# Side-chain changes in a minibinder against a DUF35 domain-containing protein

Target, a DUF35 domain-containing protein from Actinomycetes: MSEATEPLPGSAKPLPDVDDPLTAPFWAAARESRLVLPRCTHCSYLQWPPEPVCPECRHTGRAWHEFPARGRLWSFAVYHRALDPAFAADVPYAVGLIELDAGRKMYGTMVGDPDALRVGRRVRAVFDPVNEDVTFVRWEVDDPEPAT

Starting binder, 83 residues: GVRVEPEIVERTDSNGRPVPVLVLHIYDDDPVEDLIVPLAEGRSFLLVPLPPEARPGDRVRVNFRAPRSGEEIEVDVTITDDQ

Structure prediction before any mutation:
């Protein structure tokens, strides 16, 4: 039995394999604060996370395109703290399901005050470098709301 | 109306590690349709990834909009030992 990943000193989360050819363009673009996602070249299905074959039409061709890193919060979950003090710094933990302006949904960790989260709010990506090779795409409520 | 049944399951990530996932079974069966209901469940699922460190006693609050009625739903789930 082997461990999948080990945390680095600057990170409490497992790290992705940024050189995996299935996802490498996403990670390279994240380091440049860009959201880059693949579309199937046959049926235009936006694939995230990508699979070896397109889940819609089973073709293997894909092309990577930059998209606006914006959307709406389709749903969200707030996870409330463990009793163990070692985990207190990571809670509350929030994950959103973001409906991208491009029309598909992706999961992402929400940053900022969990009490500000509401279904339907505008959200934007926050690019979080955890080391020189890995930048995570996280999400936050997009300011400003109209101040009327 | 809308009924939600939570279930915690274990999925396997790409590295073979168990990962807990909260599944919300959404029954949004407002009876507006008038013809054939094939298998008739009107069922939807919402998957909520949980932290790998999730433990019994921890709580998850999930907010979503019911797919047919548009009703905003909030569900609180306490993680248990065996779901």
């Amino acid at each position: 039995m082997s461990e999948a990943t080990e945390p680095l000193p600057g990170s409490a989360k497992p790290l992705p394999d940024v050189d995996d050819p299935l996802t490498a363009p996403f990670w390279a673009a994240a380091r440049e604060s860009r959201l880059v996602l693949p579309r199937c070249t046959h049926c235009s299905y936006l694939q995230w996370p990508p699979e070896p074959v397109c889940p819609e039409c089973r073709h293997t061709g894909r092309a990577w395109h930059e998209f606006p890193a914006r959307g709406r919060l389709w749903s969200f979950a707030v996870y409330h703290r463990a009793l163990d003090p070692a985990f207190a710094a990571d809670v509350p933990y929030a994950v959103g399901l973001i409906e991208l302006d491009a029309g598909r949904k992706m999961y992402g960790t929400m940053v900022g005050d969990p009490d500000a989260l509401r279904v339907g709010r505008r959200v934007r990506a926050v690019f979080d470098p955890v080391n020189e090779d890995v930048t995570f795409v996280r999400w936050e409520v997009d300011d400003p709301e109209p101040a009327t | 109306g809308v009924r939600v049944e939570p279930e915690i399951v274990e999925r396997t990530d790409s590295n073979g590690r168990p990962v807990p996932v909260l599944v919300l079974h959404i029954y949004d069966d407002d009876p507006v349709e008038d013809l054939i209901v094939p298998l008739a469940e009107g069922r939807s699922f919402l998957l909520v990834p949980l932290p790998p460190e999730a433990r019994p006693g921890d709580r998850v609050r999930v907010n979503f909009r019911a797919p047919r009625s548009g009703e905003e739903i909030e569900v609180d789930v306490t993680i248990t030992d065996d779901q």

The site centred on the target strand from Ser75 to His80. The binder's fourth strand paired with it through backbone hydrogen bonds, while the preceding binder loop lay against target Tyr79, Phe87, Tyr93 and Tyr107. All structures and binding outcomes here were computed, not measured.

## 1. Phe64Gln

The complex bearing Phe64Gln was predicted to be far looser than the starting one. In the fourth strand, Phe64 had only grazed target Trp74, Ser75 and Val119, yet glutamine left no reliable pose. The ring may have supported the binder's own fold.

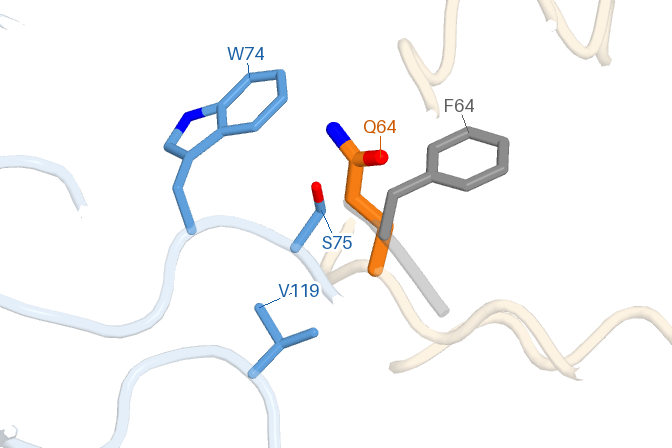
Phe64Gln beside target Trp74, Ser75 and Val119, with the old side chain gray, the new one orange and target residues blue. Throughout, dashed lines are the polar contacts of just the one model drawn; the text follows the consensus of the predictions, so the two can differ.

## 2. Asn15Leu

With Asn15Leu, the target was expected to be held about as tightly as before. The pose shifted, but neither residue at this loop position made lasting contact with the target. The change was not kept.

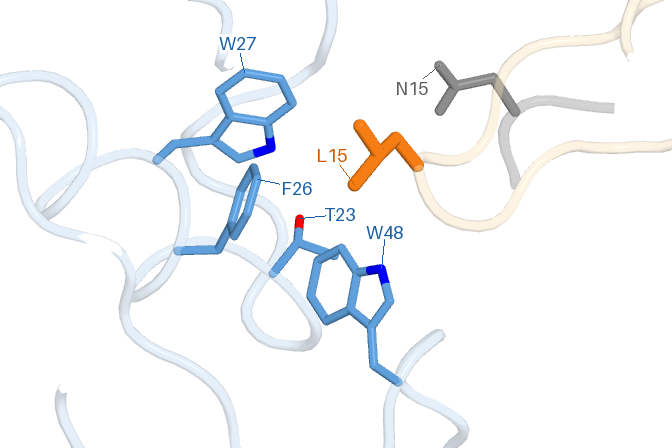
Asn15Leu near target Thr23, Phe26, Trp27 and Trp48, with the old binder superimposed on the new pose.

## 3. Val60Glu

Taken alone, Val60Glu was predicted to bind far less tightly than the running best. Valine in the fourth strand had packed against target Tyr79, and glutamate gave no dependable pose. Burying a charge beside that ring was probably costly.

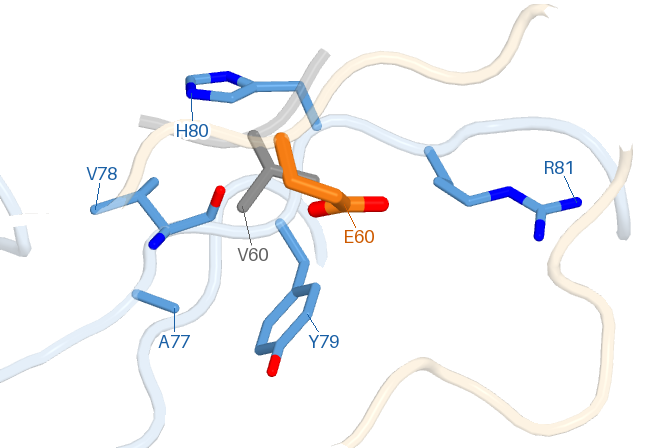
Val60Glu beside target Ala77, Val78 and Tyr79.

## 4. Arg59Trp

The Arg59Trp variant gained predicted affinity and became the running best. Tryptophan retained the backbone pairing with target His80 and also packed against that residue. Its broad indole ring plausibly added contact surface to the strand pairing.

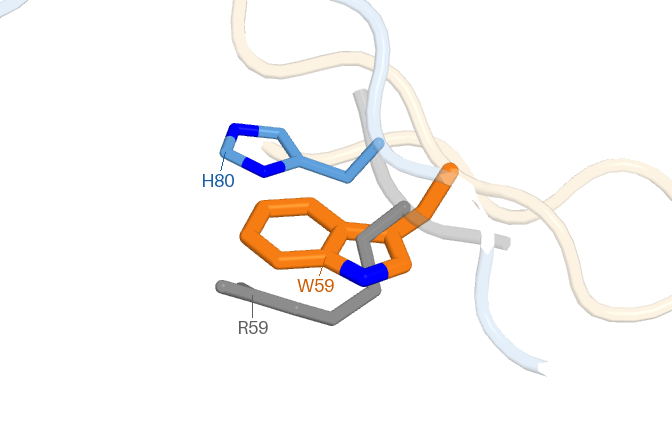
Arg59Trp beside target His80.

## 5. Asp58Gln and Trp59Thr

The complex bearing Asp58Gln and Trp59Thr was modelled as far looser than with the running best, with no reliable pose. Asp58 had hydrogen-bonded to target Tyr79 and the Ala82 backbone and packed against Tyr79 and Arg81, while Trp59 had rested on His80. Either loss could have been responsible.

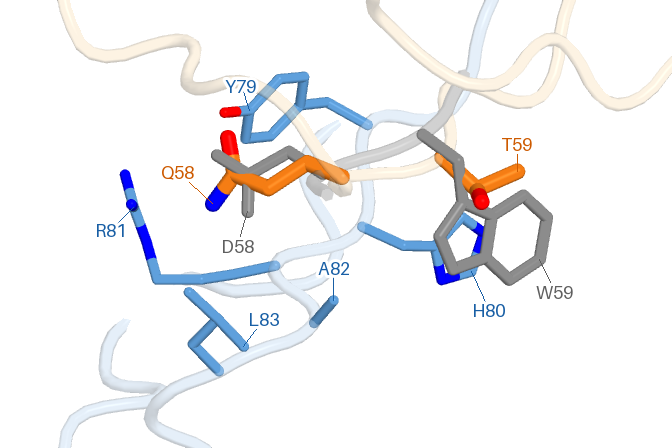
Asp58Gln and Trp59Thr near target Tyr79, His80, Arg81 and Ala82, superimposed on the earlier pose.

## 6. Asp58Tyr

With Asp58Tyr, the target was expected to be held far more weakly. No dependable pose emerged. A short carboxylate apparently suited the hydrogen-bond donors of target Tyr79 and Ala82, beside positive Arg81, much better than a bulky neutral ring.

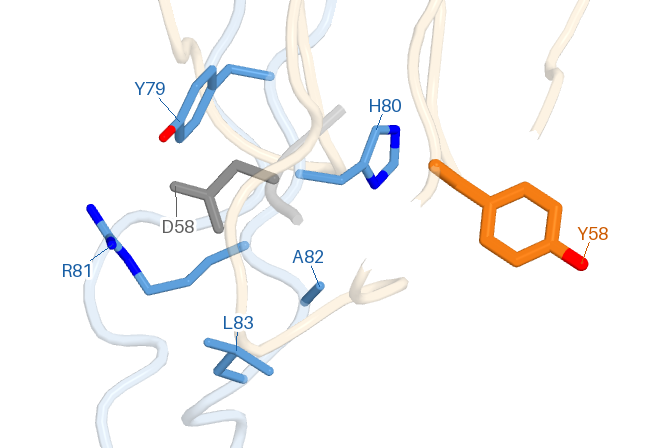
Asp58Tyr near target Tyr79, Arg81 and Ala82, superimposed on the earlier pose.

## 7. Val60His

On its own, Val60His was predicted to bind far less tightly than the running best. Valine had packed against target Ala77 and Tyr79, whereas histidine left the pose unresolved. Like glutamate, it was probably too polar or wrongly shaped for this spot.

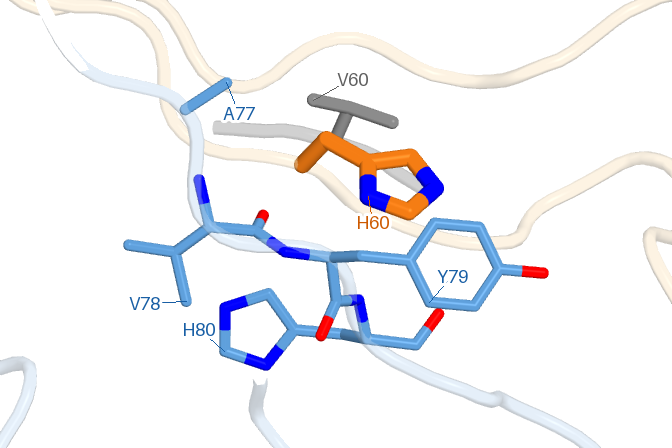
Val60His near target Ala77 and Tyr79, superimposed on the earlier pose.

## 8. Pro31Ala

The Pro31Ala variant gained computed affinity and became the running best. Neither residue at this third-strand position touched the target steadily, but the pose shifted. Binder Leu35 replaced Leu46 against target Ser75, and Ile36 took over Leu47's backbone hydrogen bond to Tyr107. Binder Pro38 gained a backbone hydrogen bond to Tyr79, while Pro49 left Tyr107. Removing proline's backbone constraint may have allowed this rearrangement.

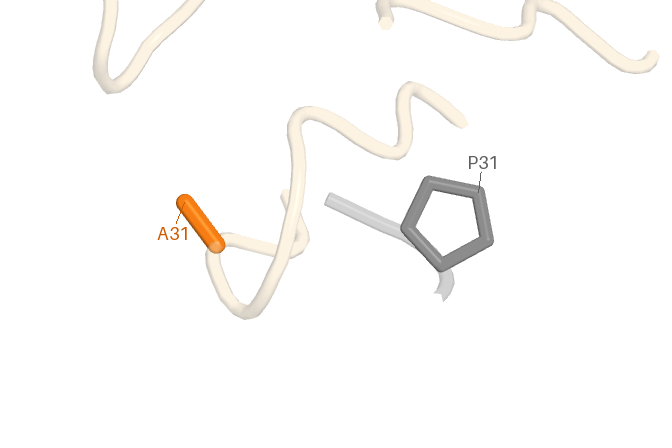
Pro31Ala, with the old binder superimposed on the new pose and no target residue close enough to draw.

## 9. Val60Ile

The complex bearing Val60Ile was predicted to be about as tight as with the running best. Isoleucine, also nonpolar and β-branched, packed against target Ala77 and Tyr79 as valine had. Valine was retained.

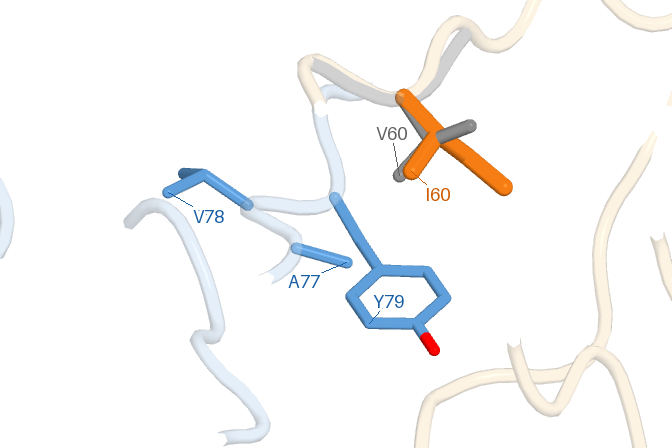
Val60Ile beside target Ala77, Val78 and Tyr79.

## 10. Arg55Asp

With Arg55Asp, the target was expected to be held about equally tightly, and the change was not kept. In this binder loop, a like-charge pairing with target Arg81 became a salt bridge. Solvent exposure may have muted both the repulsion and the attraction.

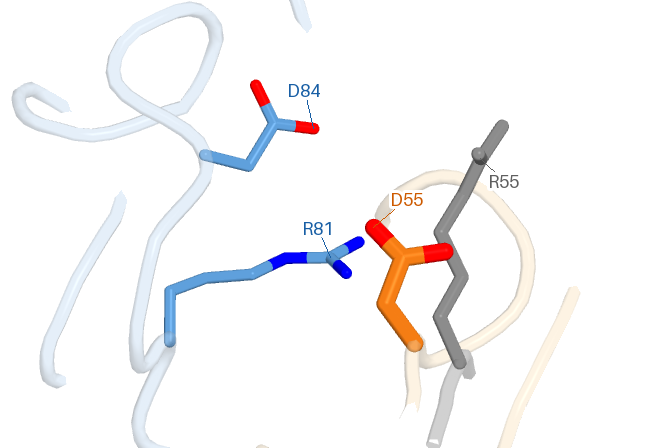
Arg55Asp near target Arg81 and Asp84.

## 11. Leu35Asn

Taken alone, Leu35Asn was predicted to bind less tightly than the running best. Leucine had packed against target Ser75, whereas asparagine met Trp74 in a shifted pose. Binder Pro51 gained packing on Tyr79, but Glu41 left target Pro14, and the backbone hydrogen bonds of Ile36 and Pro38 disappeared. Nonpolar leucine probably helped seat the third strand.

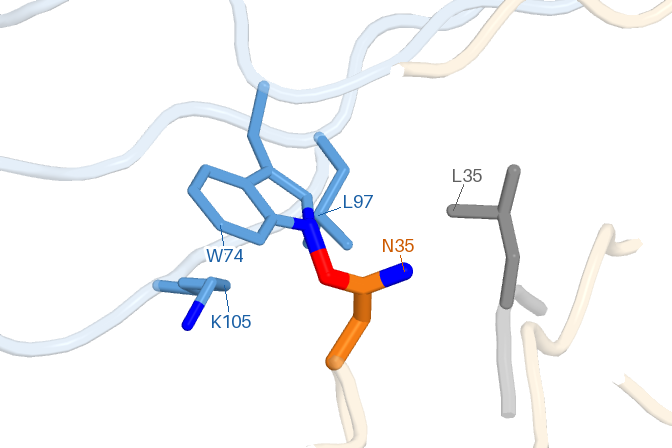
Leu35Asn near target Trp74, Leu97 and Lys105, with the old binder superimposed on the new pose.

## 12. Val60Ala

The Val60Ala variant lost much of its predicted affinity and had no reliable pose. A methyl group presumably could not fill the space against target Ala77 and Tyr79. Alongside the glutamate, histidine and isoleucine results, this suggested that both nonpolar character and sufficient bulk mattered.

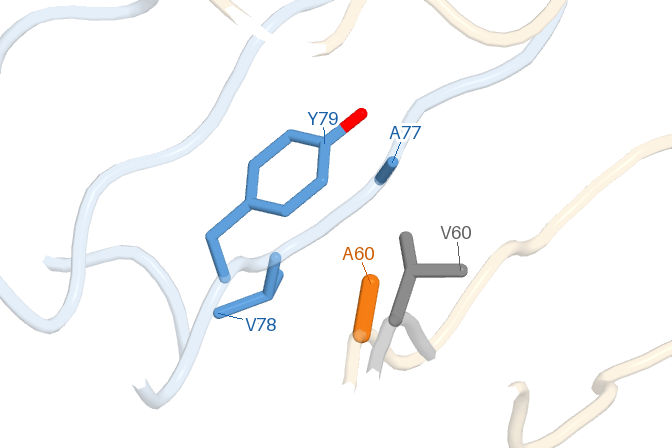
Val60Ala beside target Ala77, Val78 and Tyr79.

## 13. Glu53Pro and Val60Ile

The complex bearing Glu53Pro and Val60Ile was modelled as tighter than with the running best, and both changes were carried forward. Loop residue Glu53 had only brushed target Arg81, whereas Pro53 hydrogen-bonded to it through the backbone, and binder Pro52 gained packing on Tyr93. Ile60 packed against Tyr79 but not Ala77. Because Val60Ile alone had been neutral, proline probably helped by stiffening the loop, although it was never tried separately.

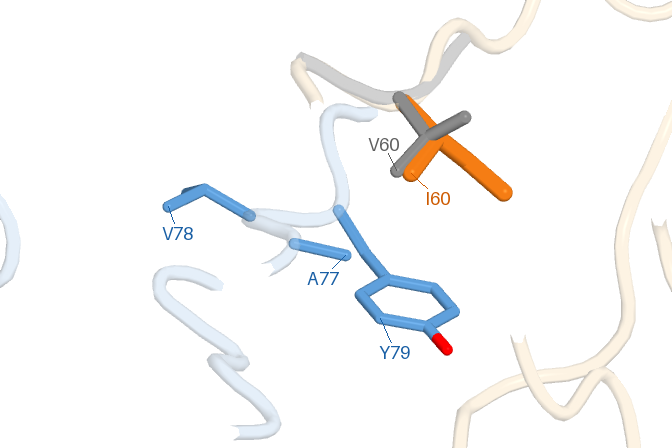
Val60Ile, one of the paired changes, beside target Ala77, Val78 and Tyr79.

## 14. Ile36Leu

With Ile36Leu, the target was expected to be held far more weakly. The pose shifted, and this residue's backbone hydrogen bond to target Tyr107 vanished. Binder Pro49, Pro52 and Pro53 lost their contacts with Thr109, Tyr93 and Arg81, respectively, although Arg65 gained a hydrogen bond to the target's Val119 backbone. Isoleucine's β-branching may have kept the third strand in shape.

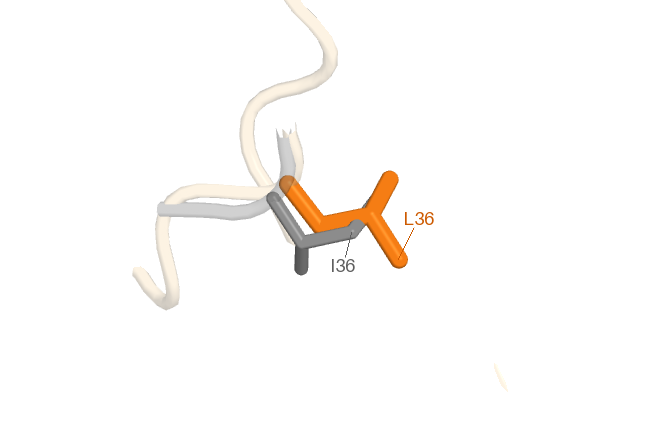
Ile36Leu, with the old binder superimposed on the new pose and no target residue close enough to draw.

## 15. Asn63Asp

By itself, Asn63Asp was predicted to bind far less tightly than the running best. Asparagine had packed against target Phe76 and paired with its backbone, whereas aspartate scarcely reached it. The shifted pose also lost binder Arg43's salt bridge to Asp20 and Pro53's hydrogen bond to Arg81. A negative charge was probably unwelcome beside the aromatic ring.

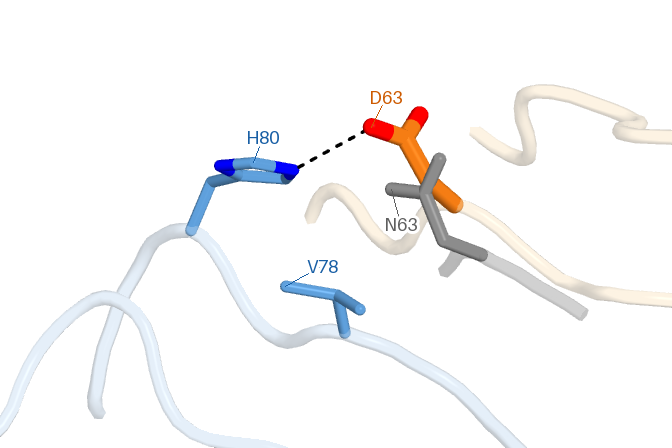
Asn63Asp near target Val78 and His80, with the old binder superimposed on the new pose.

## 16. Leu35Phe and Pro38Lys

The variant combining Leu35Phe and Pro38Lys lost much of its computed affinity and had no dependable pose. Leu35 had packed against target Ser75, while Pro38 had packed against Tyr107 and hydrogen-bonded to Tyr79 through its backbone. Crowding by phenylalanine or the flexibility and charge of lysine could each have contributed.

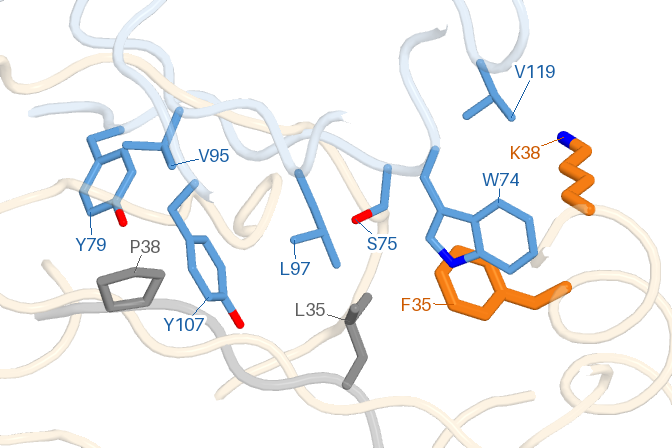
Leu35Phe and Pro38Lys near target Ser75, Tyr79 and Tyr107, superimposed on the earlier pose.

## What the predictions favored

The best design overall carried Pro31Ala, Glu53Pro, Arg59Trp and Val60Ile. It was predicted to bind far more tightly than the starting binder, with a confidently modelled interface.

Final binder: GVRVEPEIVERTDSNGRPVPVLVLHIYDDDAVEDLIVPLAEGRSFLLVPLPPPARPGDWIRVNFRAPRSGEEIEVDVTITDDQ

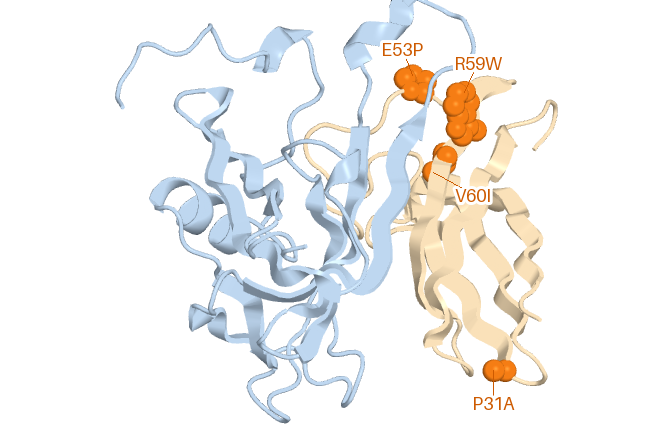
The final complex, with the target pale blue, the binder pale orange and side chains differing from the start as orange spheres.

The predictions favored a binder strand paired with target Phe76, Val78 and His80. Along it, they preferred aspartate at 58 beside Arg81 and Ala82, tryptophan at 59 against His80, valine or isoleucine at 60 against Tyr79, neutral asparagine at 63 against Phe76, and phenylalanine at 64.

In the third strand, they favored alanine over proline at 31, with Leu35, Ile36 and Pro38 meeting target Ser75, Tyr107 and Tyr79. The largely nonpolar binder loop from Phe45 to Pro53 covered target Trp27, Tyr93, Tyr107 and Phe136, though within it only position 53 was varied.

The changes to avoid, by these predictions, were polar or undersized residues at 60, tyrosine at 58, a negative charge at 63, polar replacements at 35 or 64, and even the conservative leucine at 36.